Client: The target is a P27 family phage terminase small subunit from Vibrio cholerae: MAKITAISSLENAPKTMEKHQIITGFYKELLQACEHIKTVTESDRIAAMMIAEQYFIYRHAFLSLFDQETGQPMVTYERIGDNGEPIIKPNPAIKVVDDTNKRIMAGLEQMGLTPKARKQVEKLEAEKESALLKFLKGD

The starting binder is a nanobody: QVQLVESGGALVQPGGSLRLSCAASGFTLGFYEMRWYRQAPGKEREWVAGMGPLGVSTSYEDSVKGRFTISRDDARNTVYLQMNSLKPEDTAVYYCNVWDLPDYWGQGTQVTVSS

Predicted starting complex, target first:
Amino acid sequence: MAKITAISSLENAPKTMEKHQIITGFYKELLQACEHIKTVTESDRIAAMMIAEQYFIYRHAFLSLFDQETGQPMVTYERIGDNGEPIIKPNPAIKVVDDTNKRIMAGLEQMGLTPKARKQVEKLEAEKESALLKFLKGD
Amino acid sequence: QVQLVESGGALVQPGGSLRLSCAASGFTLGFYEMRWYRQAPGKEREWVAGMGPLGVSTSYEDSVKGRFTISRDDARNTVYLQMNSLKPEDTAVYYCNVWDLPDYWGQGTQVTVSS
């Protein structure tokens, strides 16, 4: 079993994280989650990397929705229309956040890591253990 | 308006326990990195605990390891800091922050540990 490294605290982490640090951090957390419920397969590692790439996009898109100095949402922007009039448009990052969120959730479900999926696995493992105990006792 | 609101601070005796809450409003947090900080009178704000975007990876400042536990409740869109075996040196205003949004600090919640 590979060792799982916790994502570092803000005080001990780089203030500006690079792409590979964000992807690697999420990838490792995904594998840590898997190790709690199953033996990690090579298919799990491939899936975890793909999901971690979606997380990188998600994180950057989500953070771009906020003014970094004030924390205020920037969910719209203004452009100048063909006649010189102001036009208010939704920030394109909103759709990126939604799409990547859906892709990450789908991937977590396939790996058994959503809360719903984890509860189902835990239920099945409890039922297996109970049945094994009955068998060992001669029930 | 996106807001993170800290609550649960109180006056408590040494050895006591408290659970702090950080509730999000105005959005669903999704996959967020969460950190708790504290600031004692006359001192700089310092990091206390952190949690990764899946809620699985956690880390703690050395003086609170084993006493404090960070957790999350996705159904309530809330993150918690369970503080056990409280000591007078834990007295501070506690703040939460998501993805370390720069210069965004709320009022926090006051924890006072005193006889």

Where does it sit?

Consultant: Mostly against helices. Numbering each chain sequentially, without an antibody scheme, its CDR1 lies by target Tyr58, CDR2 by Glu29, and CDR3 by Phe62 and Leu63. All structures and effects on binding here come from computation, not experiment. Each variant is compared with the template, the best design so far.

Client: What would you expect L54E/T58I/P102S to do to binding?

Consultant: Probably weaken it greatly. Binder Leu54, in CDR2, nestles against target Phe26, Glu29, Leu30 and Leu108, while its Thr58 and Pro102 make no lasting contact. The variant has no reliable pose. A charge in that greasy patch is a plausible cause, though the changes come together.

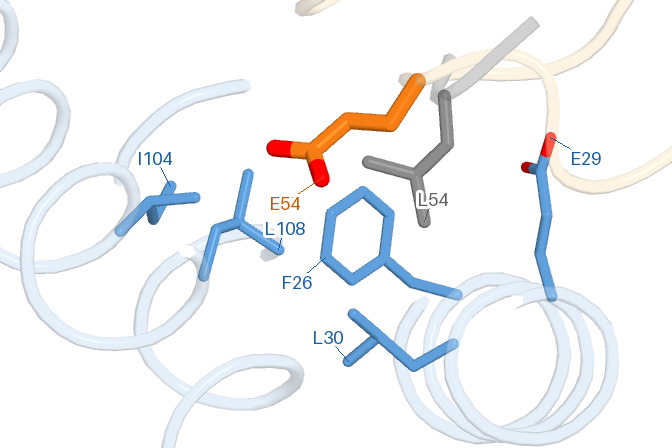
L54E on the template's pose near target Phe26, Glu29, Leu30 and Leu108, with the old side chain gray, the new orange and target residues blue. Here and below, any dashes link polar atoms that lie close in one sampled model; the description keeps to bonds found in a majority of the models.

Client: Would V56G/P102G/D103S strengthen the grip?

Consultant: No, the predicted grip is far weaker. Binder Val56, in CDR2, rests on target Glu29, Gln32 and Ala33, while Asp103, in CDR3, only grazes target Glu69. Glycines remove packing and loosen loops, but with no dependable pose I cannot single out a change.

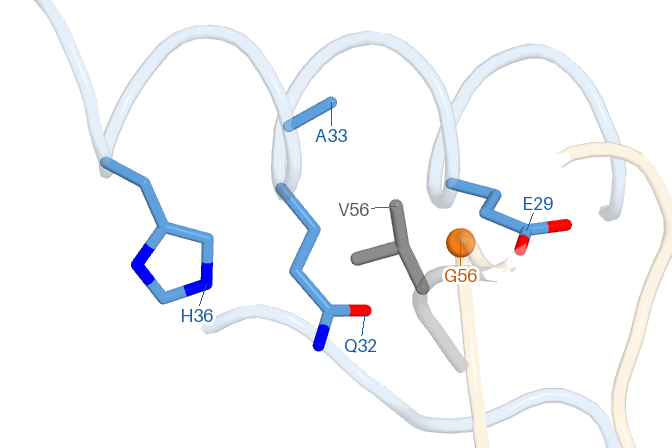
V56G on the template's pose near target Glu29, Gln32 and Ala33.

Client: After L54D alone, how well does it bind?

Consultant: Probably far less well, with no credible pose. Aspartate replaces the leucine's hydrophobic surface with a negative charge beside target Glu29. Poor packing and repulsion could explain both this and the variant containing L54E.

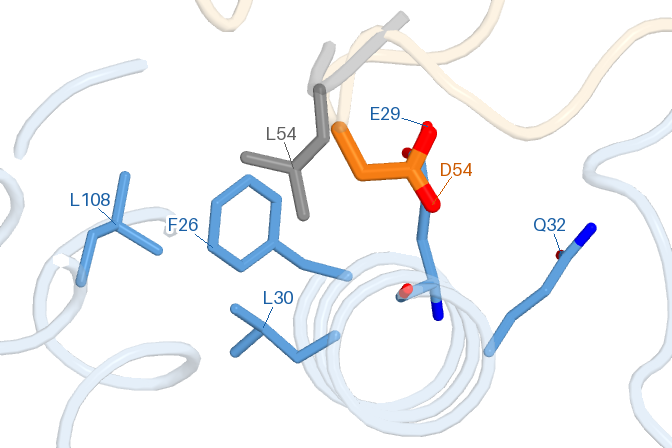
L54D on the template's pose near target Phe26, Glu29, Leu30 and Leu108.

Client: What should I expect from W99P/P102G?

Consultant: Much weaker predicted binding. Binder Trp99, in CDR3, hydrogen-bonds to target Tyr55 and lies against Phe62 and Leu63. Proline cannot donate that bond, and shifting a proline along the loop may reshape it. No convincing pose emerges.

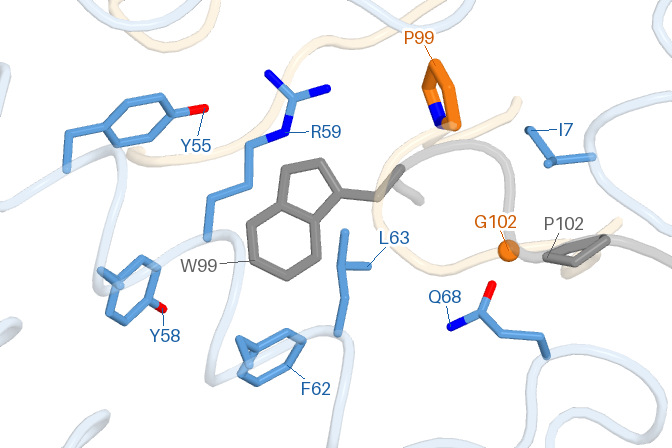
W99P/P102G with target Tyr55, Arg59, Phe62 and Leu63.

Client: Would V56G/W99Y/P102R tighten the hold?

Consultant: No, the model has it loosening sharply, without a trustworthy pose. Tyrosine keeps an aromatic ring at binder position 99, but the Val56 side chain goes and CDR3 gains a charge, so tyrosine gets no fair test.

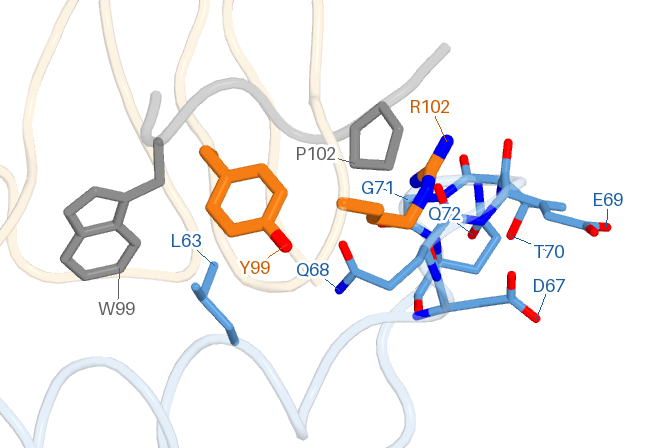
W99Y/P102R on the template's pose near target Leu63, Gln68 and Glu69.

Client: How well does it bind with just V56G?

Consultant: Probably far less well; this change alone leaves the pose unresolved. Glycine could still make the valine's backbone hydrogen bond to target Glu29, so I infer that the branched side chain matters, for packing or for steadying CDR2. That could also account for the earlier variants containing V56G.

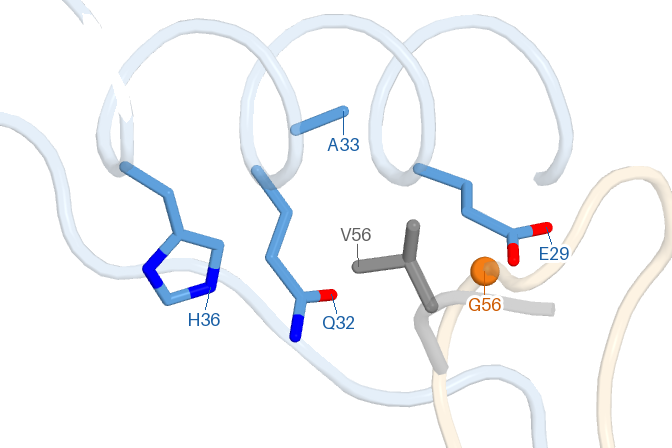
V56G on the template's pose beside target Glu29, Gln32, Ala33 and His36.

Client: What would G30N/T58R do, if anything?

Consultant: Probably weaken binding severely, leaving no reliable pose. Binder Gly30, in CDR1, only brushes target Tyr58, and binder Thr58, in CDR2, has no stable contact. Those contacts do not explain the loss.

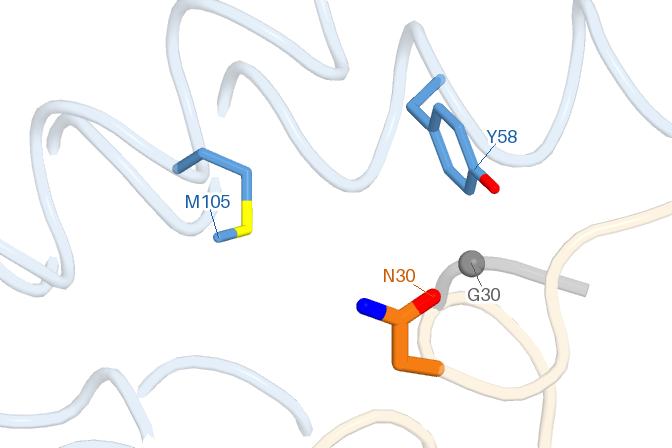
G30N on the template's pose near target Tyr58 and Met105.

Client: Would G30P/F31T/P102Q strengthen the grip?

Consultant: No, it is predicted to weaken. Binder Phe31, in CDR1, sits among target Tyr55, Tyr58, Asn101, Ile104, Met105 and Leu108; the small, polar threonine keeps only Tyr58. The binder shifts, and its Trp99 leaves target Phe62 and meets Pro14. Losing the phenyl ring probably hurts, though the other changes may contribute.

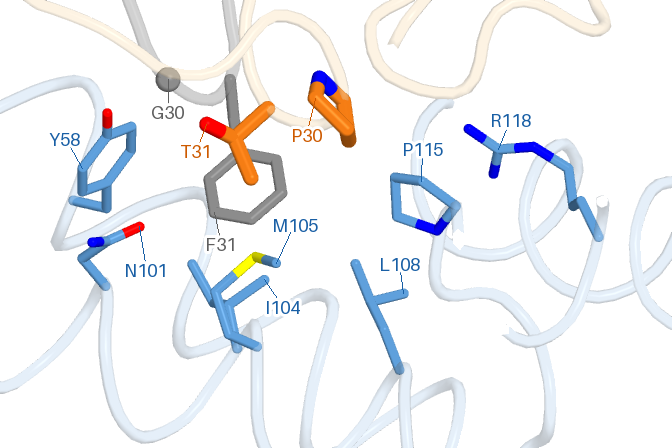
F31T/G30P with target Tyr58, Ile104, Met105 and Leu108.

Client: After D103W, how well does it bind?

Consultant: Probably better than before. Where aspartate skimmed target Glu69, tryptophan spreads over the target loop at Phe66, Gln68, Thr70 and Gly71. The pose adjusts, bringing binder Tyr104 against Phe66 too. Added packing, or removing an acid near Glu69, may help here. This becomes the template.

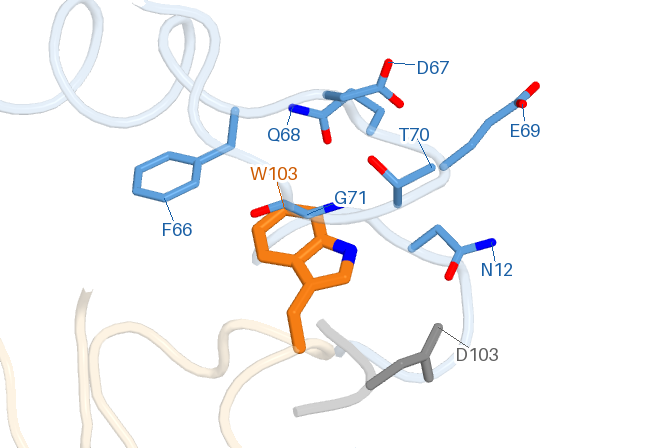
D103W near target Phe66, Gln68, Thr70 and Gly71, with the old binder laid onto the new pose.

Client: What would you expect of S57V/W99D?

Consultant: Probably weaker binding. In CDR2, Val57 keeps the serine's packing and backbone hydrogen bond with target Glu29. But Trp99 bonds to target Tyr55 and covers Tyr58, Arg59, Phe62 and Leu63, whereas Asp99 finds no lasting partner in the shifted pose. That uncompensated loss is the likelier cause.

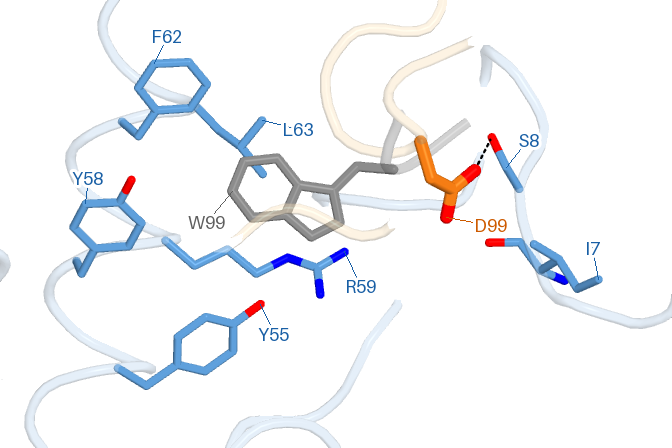
W99D with target Tyr55, Tyr58, Arg59 and Phe62.

Client: Would L29V improve the hold?

Consultant: No, the computed hold is far weaker. Neither side chain at this CDR1 position steadily touches the target, yet the pose moves. Binder Phe31 loses target Tyr55, and Trp99 loses Tyr58 and its bond to Tyr55, despite new contacts elsewhere. I suspect the leucine supports the loop from within.

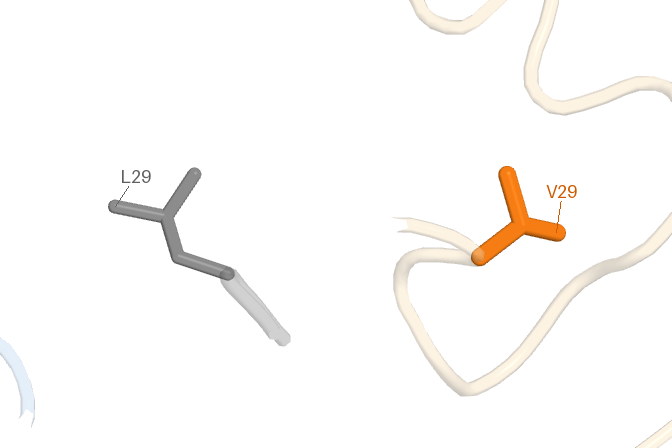
L29V, with the old binder laid onto the new pose and no target residue near enough to draw.

Client: How does it bind after F31L/G52A?

Consultant: Probably much less well, with no dependable pose. Leucine lacks the flat ring that Phe31 sets between the target's helices, and alanine adds bulk in CDR2 where Gly52 just skirts target Glu29. Either could be responsible.

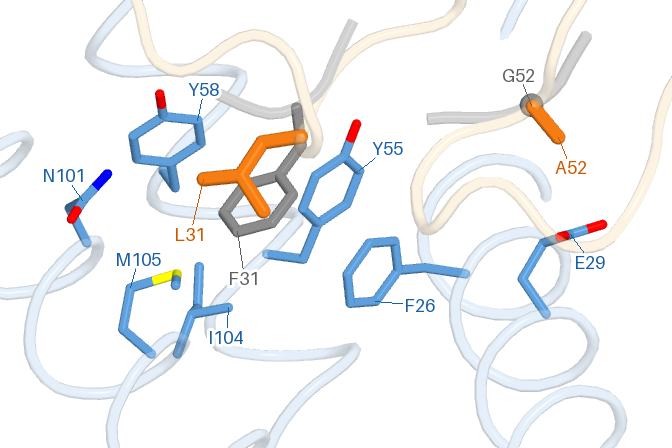
F31L/G52A with target Glu29, Tyr55, Tyr58 and Ile104.

Client: And what would F31I/G52H/L54A do?

Consultant: Probably weaken binding drastically; the pose is again uncertain. The binder's Phe31 and Leu54, which both reach target Leu108, shrink together, while histidine may crowd CDR2. Their shares cannot be separated.

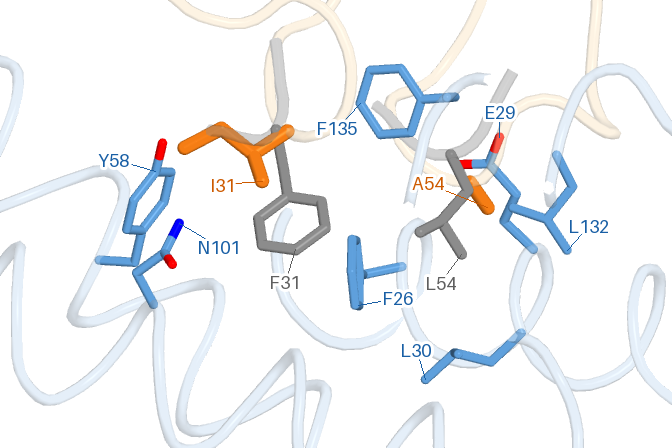
F31I/L54A on the template's pose near target Phe26, Leu30, Tyr58 and Asn101.

Client: Would Y32I/S57V/W99D strengthen the grip?

Consultant: Yes, it is predicted to. In CDR1, Ile32 touches target Phe62 as the tyrosine does, but Asp99 now forms a salt bridge with target Arg59. As the pose shifts, binder Phe27 reaches target Phe62, and binder Val56 reaches Val121. Only Y32I distinguishes this from S57V/W99D, so it makes the difference in this setting, perhaps by making room for the charges to pair. All three changes enter the template.

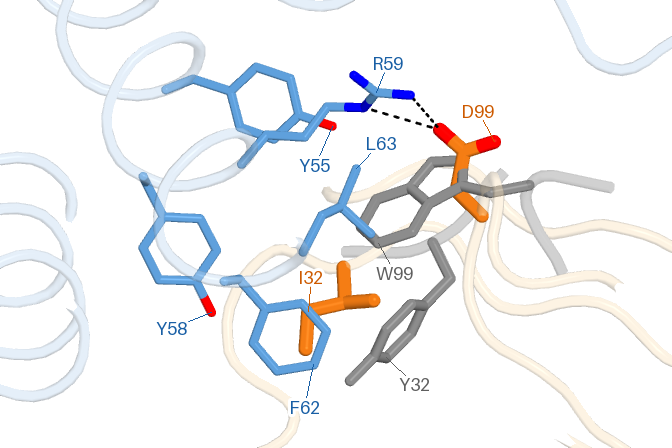
W99D/Y32I with target Tyr58, Arg59 and Phe62.

Client: With W103D, restoring the aspartate, how well does it bind?

Consultant: Probably about as well as before. The tryptophan's packing on the target loop gives way to glancing contact with Glu69 and Thr70. Its earlier benefit apparently depends on the surrounding design. The template keeps Trp103.

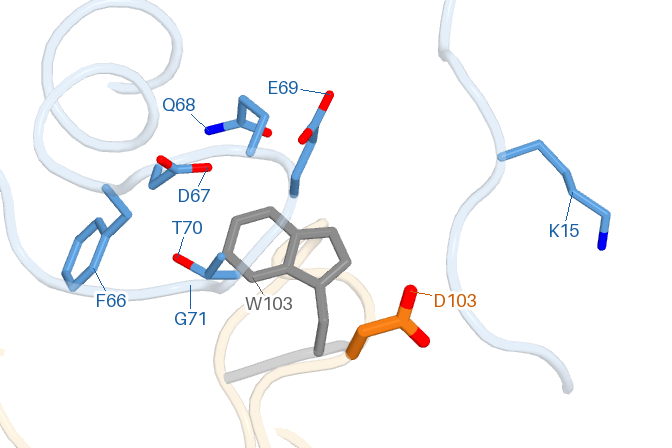
W103D with target Phe66, Glu69, Thr70 and Gly71.

Client: What do you expect from V56G/L101F?

Consultant: Much weaker modelled binding. Binder Val56 by now also touches target Val121 and Glu125, whereas glycine merely brushes Glu29. In CDR3, Phe101 keeps the leucine's contact with target Phe66 but loses Leu63. The binder moves, breaking backbone hydrogen bonds from its Val57 to target Glu29 and its Arg72 to target Lys119. This fits V56G alone, so phenylalanine's own effect is unclear.

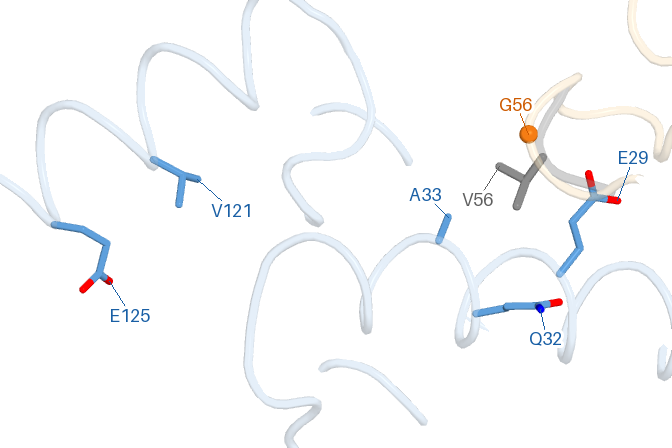
V56G with target Glu29, Gln32, Val121 and Glu125.

Client: Would F31M tighten the grip?

Consultant: No, the predicted grip weakens. Methionine still reaches target Tyr58, Asn101, Ile104 and Met105, but misses Tyr55, Leu108 and the backbone hydrogen bond to Tyr58. Binder Leu54 also slips off Leu108. Hydrophobicity alone seems insufficient: a broad, rigid ring probably fills this pocket better, consistent with the threonine, leucine and isoleucine variants.

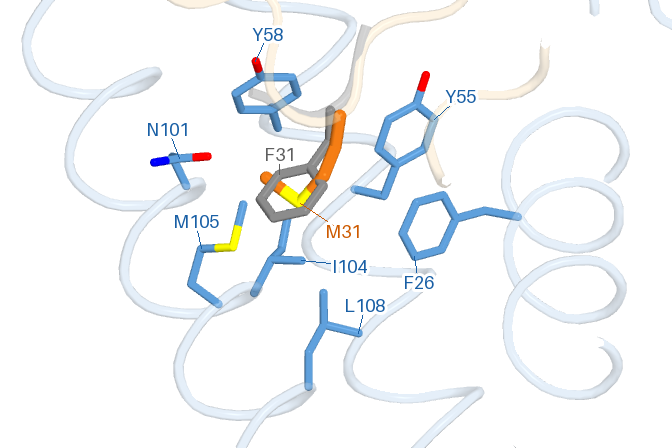
F31M with target Tyr55, Tyr58, Ile104 and Leu108.

Client: After G50S/W103G, how well does it bind?

Consultant: Probably better than before. Ser50, in CDR2, lightly touches target Pro14, while Gly103 only skims the loop the tryptophan covers. The binder resettles, its Leu101 leaving target Leu63 and its framework Trp47 settling onto target Asn12, Ala13 and Pro14. That new packing may explain the gain, but neither change can be credited alone. Both are kept.

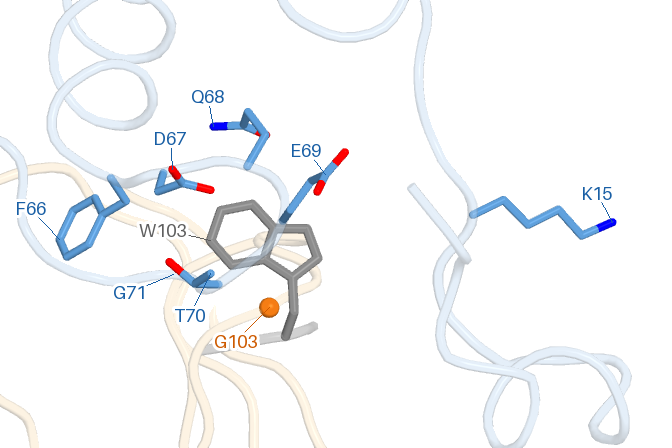
W103G with target Gln68, Glu69, Thr70 and Gly71.

Client: Which design is best overall?

Consultant: That last variant, carrying Y32I/G50S/S57V/W99D/D103G relative to the start. It is predicted to bind far better than the starting nanobody, with a confidently modelled interface. Its sequence is: QVQLVESGGALVQPGGSLRLSCAASGFTLGFIEMRWYRQAPGKEREWVASMGPLGVVTSYEDSVKGRFTISRDDARNTVYLQMNSLKPEDTAVYYCNVDDLPGYWGQGTQVTVSS

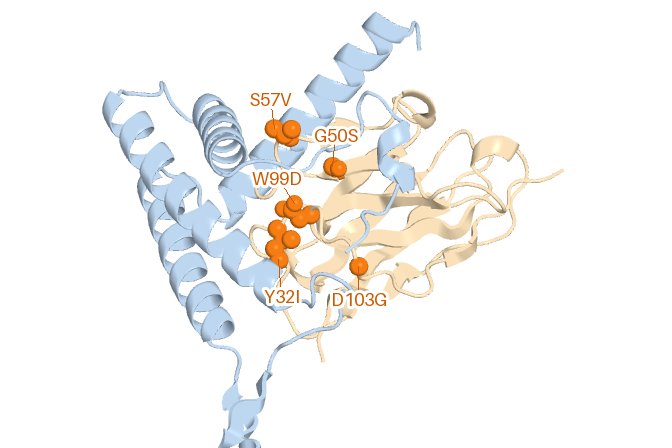
The final complex, with the target pale blue, the binder pale orange and side chains that differ from the start as orange spheres.

Client: So what does this target want from a binder?

Consultant: The predictions favor a hydrophobic core: phenylalanine at binder position 31, between target Tyr55, Tyr58, Ile104 and Leu108, and leucine at 54, against target Phe26 and Leu30. Alongside, they favor valine at 56, with the backbone of binder residues 54 to 57 hydrogen-bonding to target Glu29.

At binder position 99 they favor aspartate paired with target Arg59, in company with Ile32 and Val57; with Tyr32 still present, the tryptophan design fares better. Framework Trp47 adds packing around target Pro14, and binder position 103 need not be bulky.

They argue against acids at binder position 54, glycine at 56, nonaromatic replacements at 31, and shortening Leu29, even though it makes no steady contact with the target.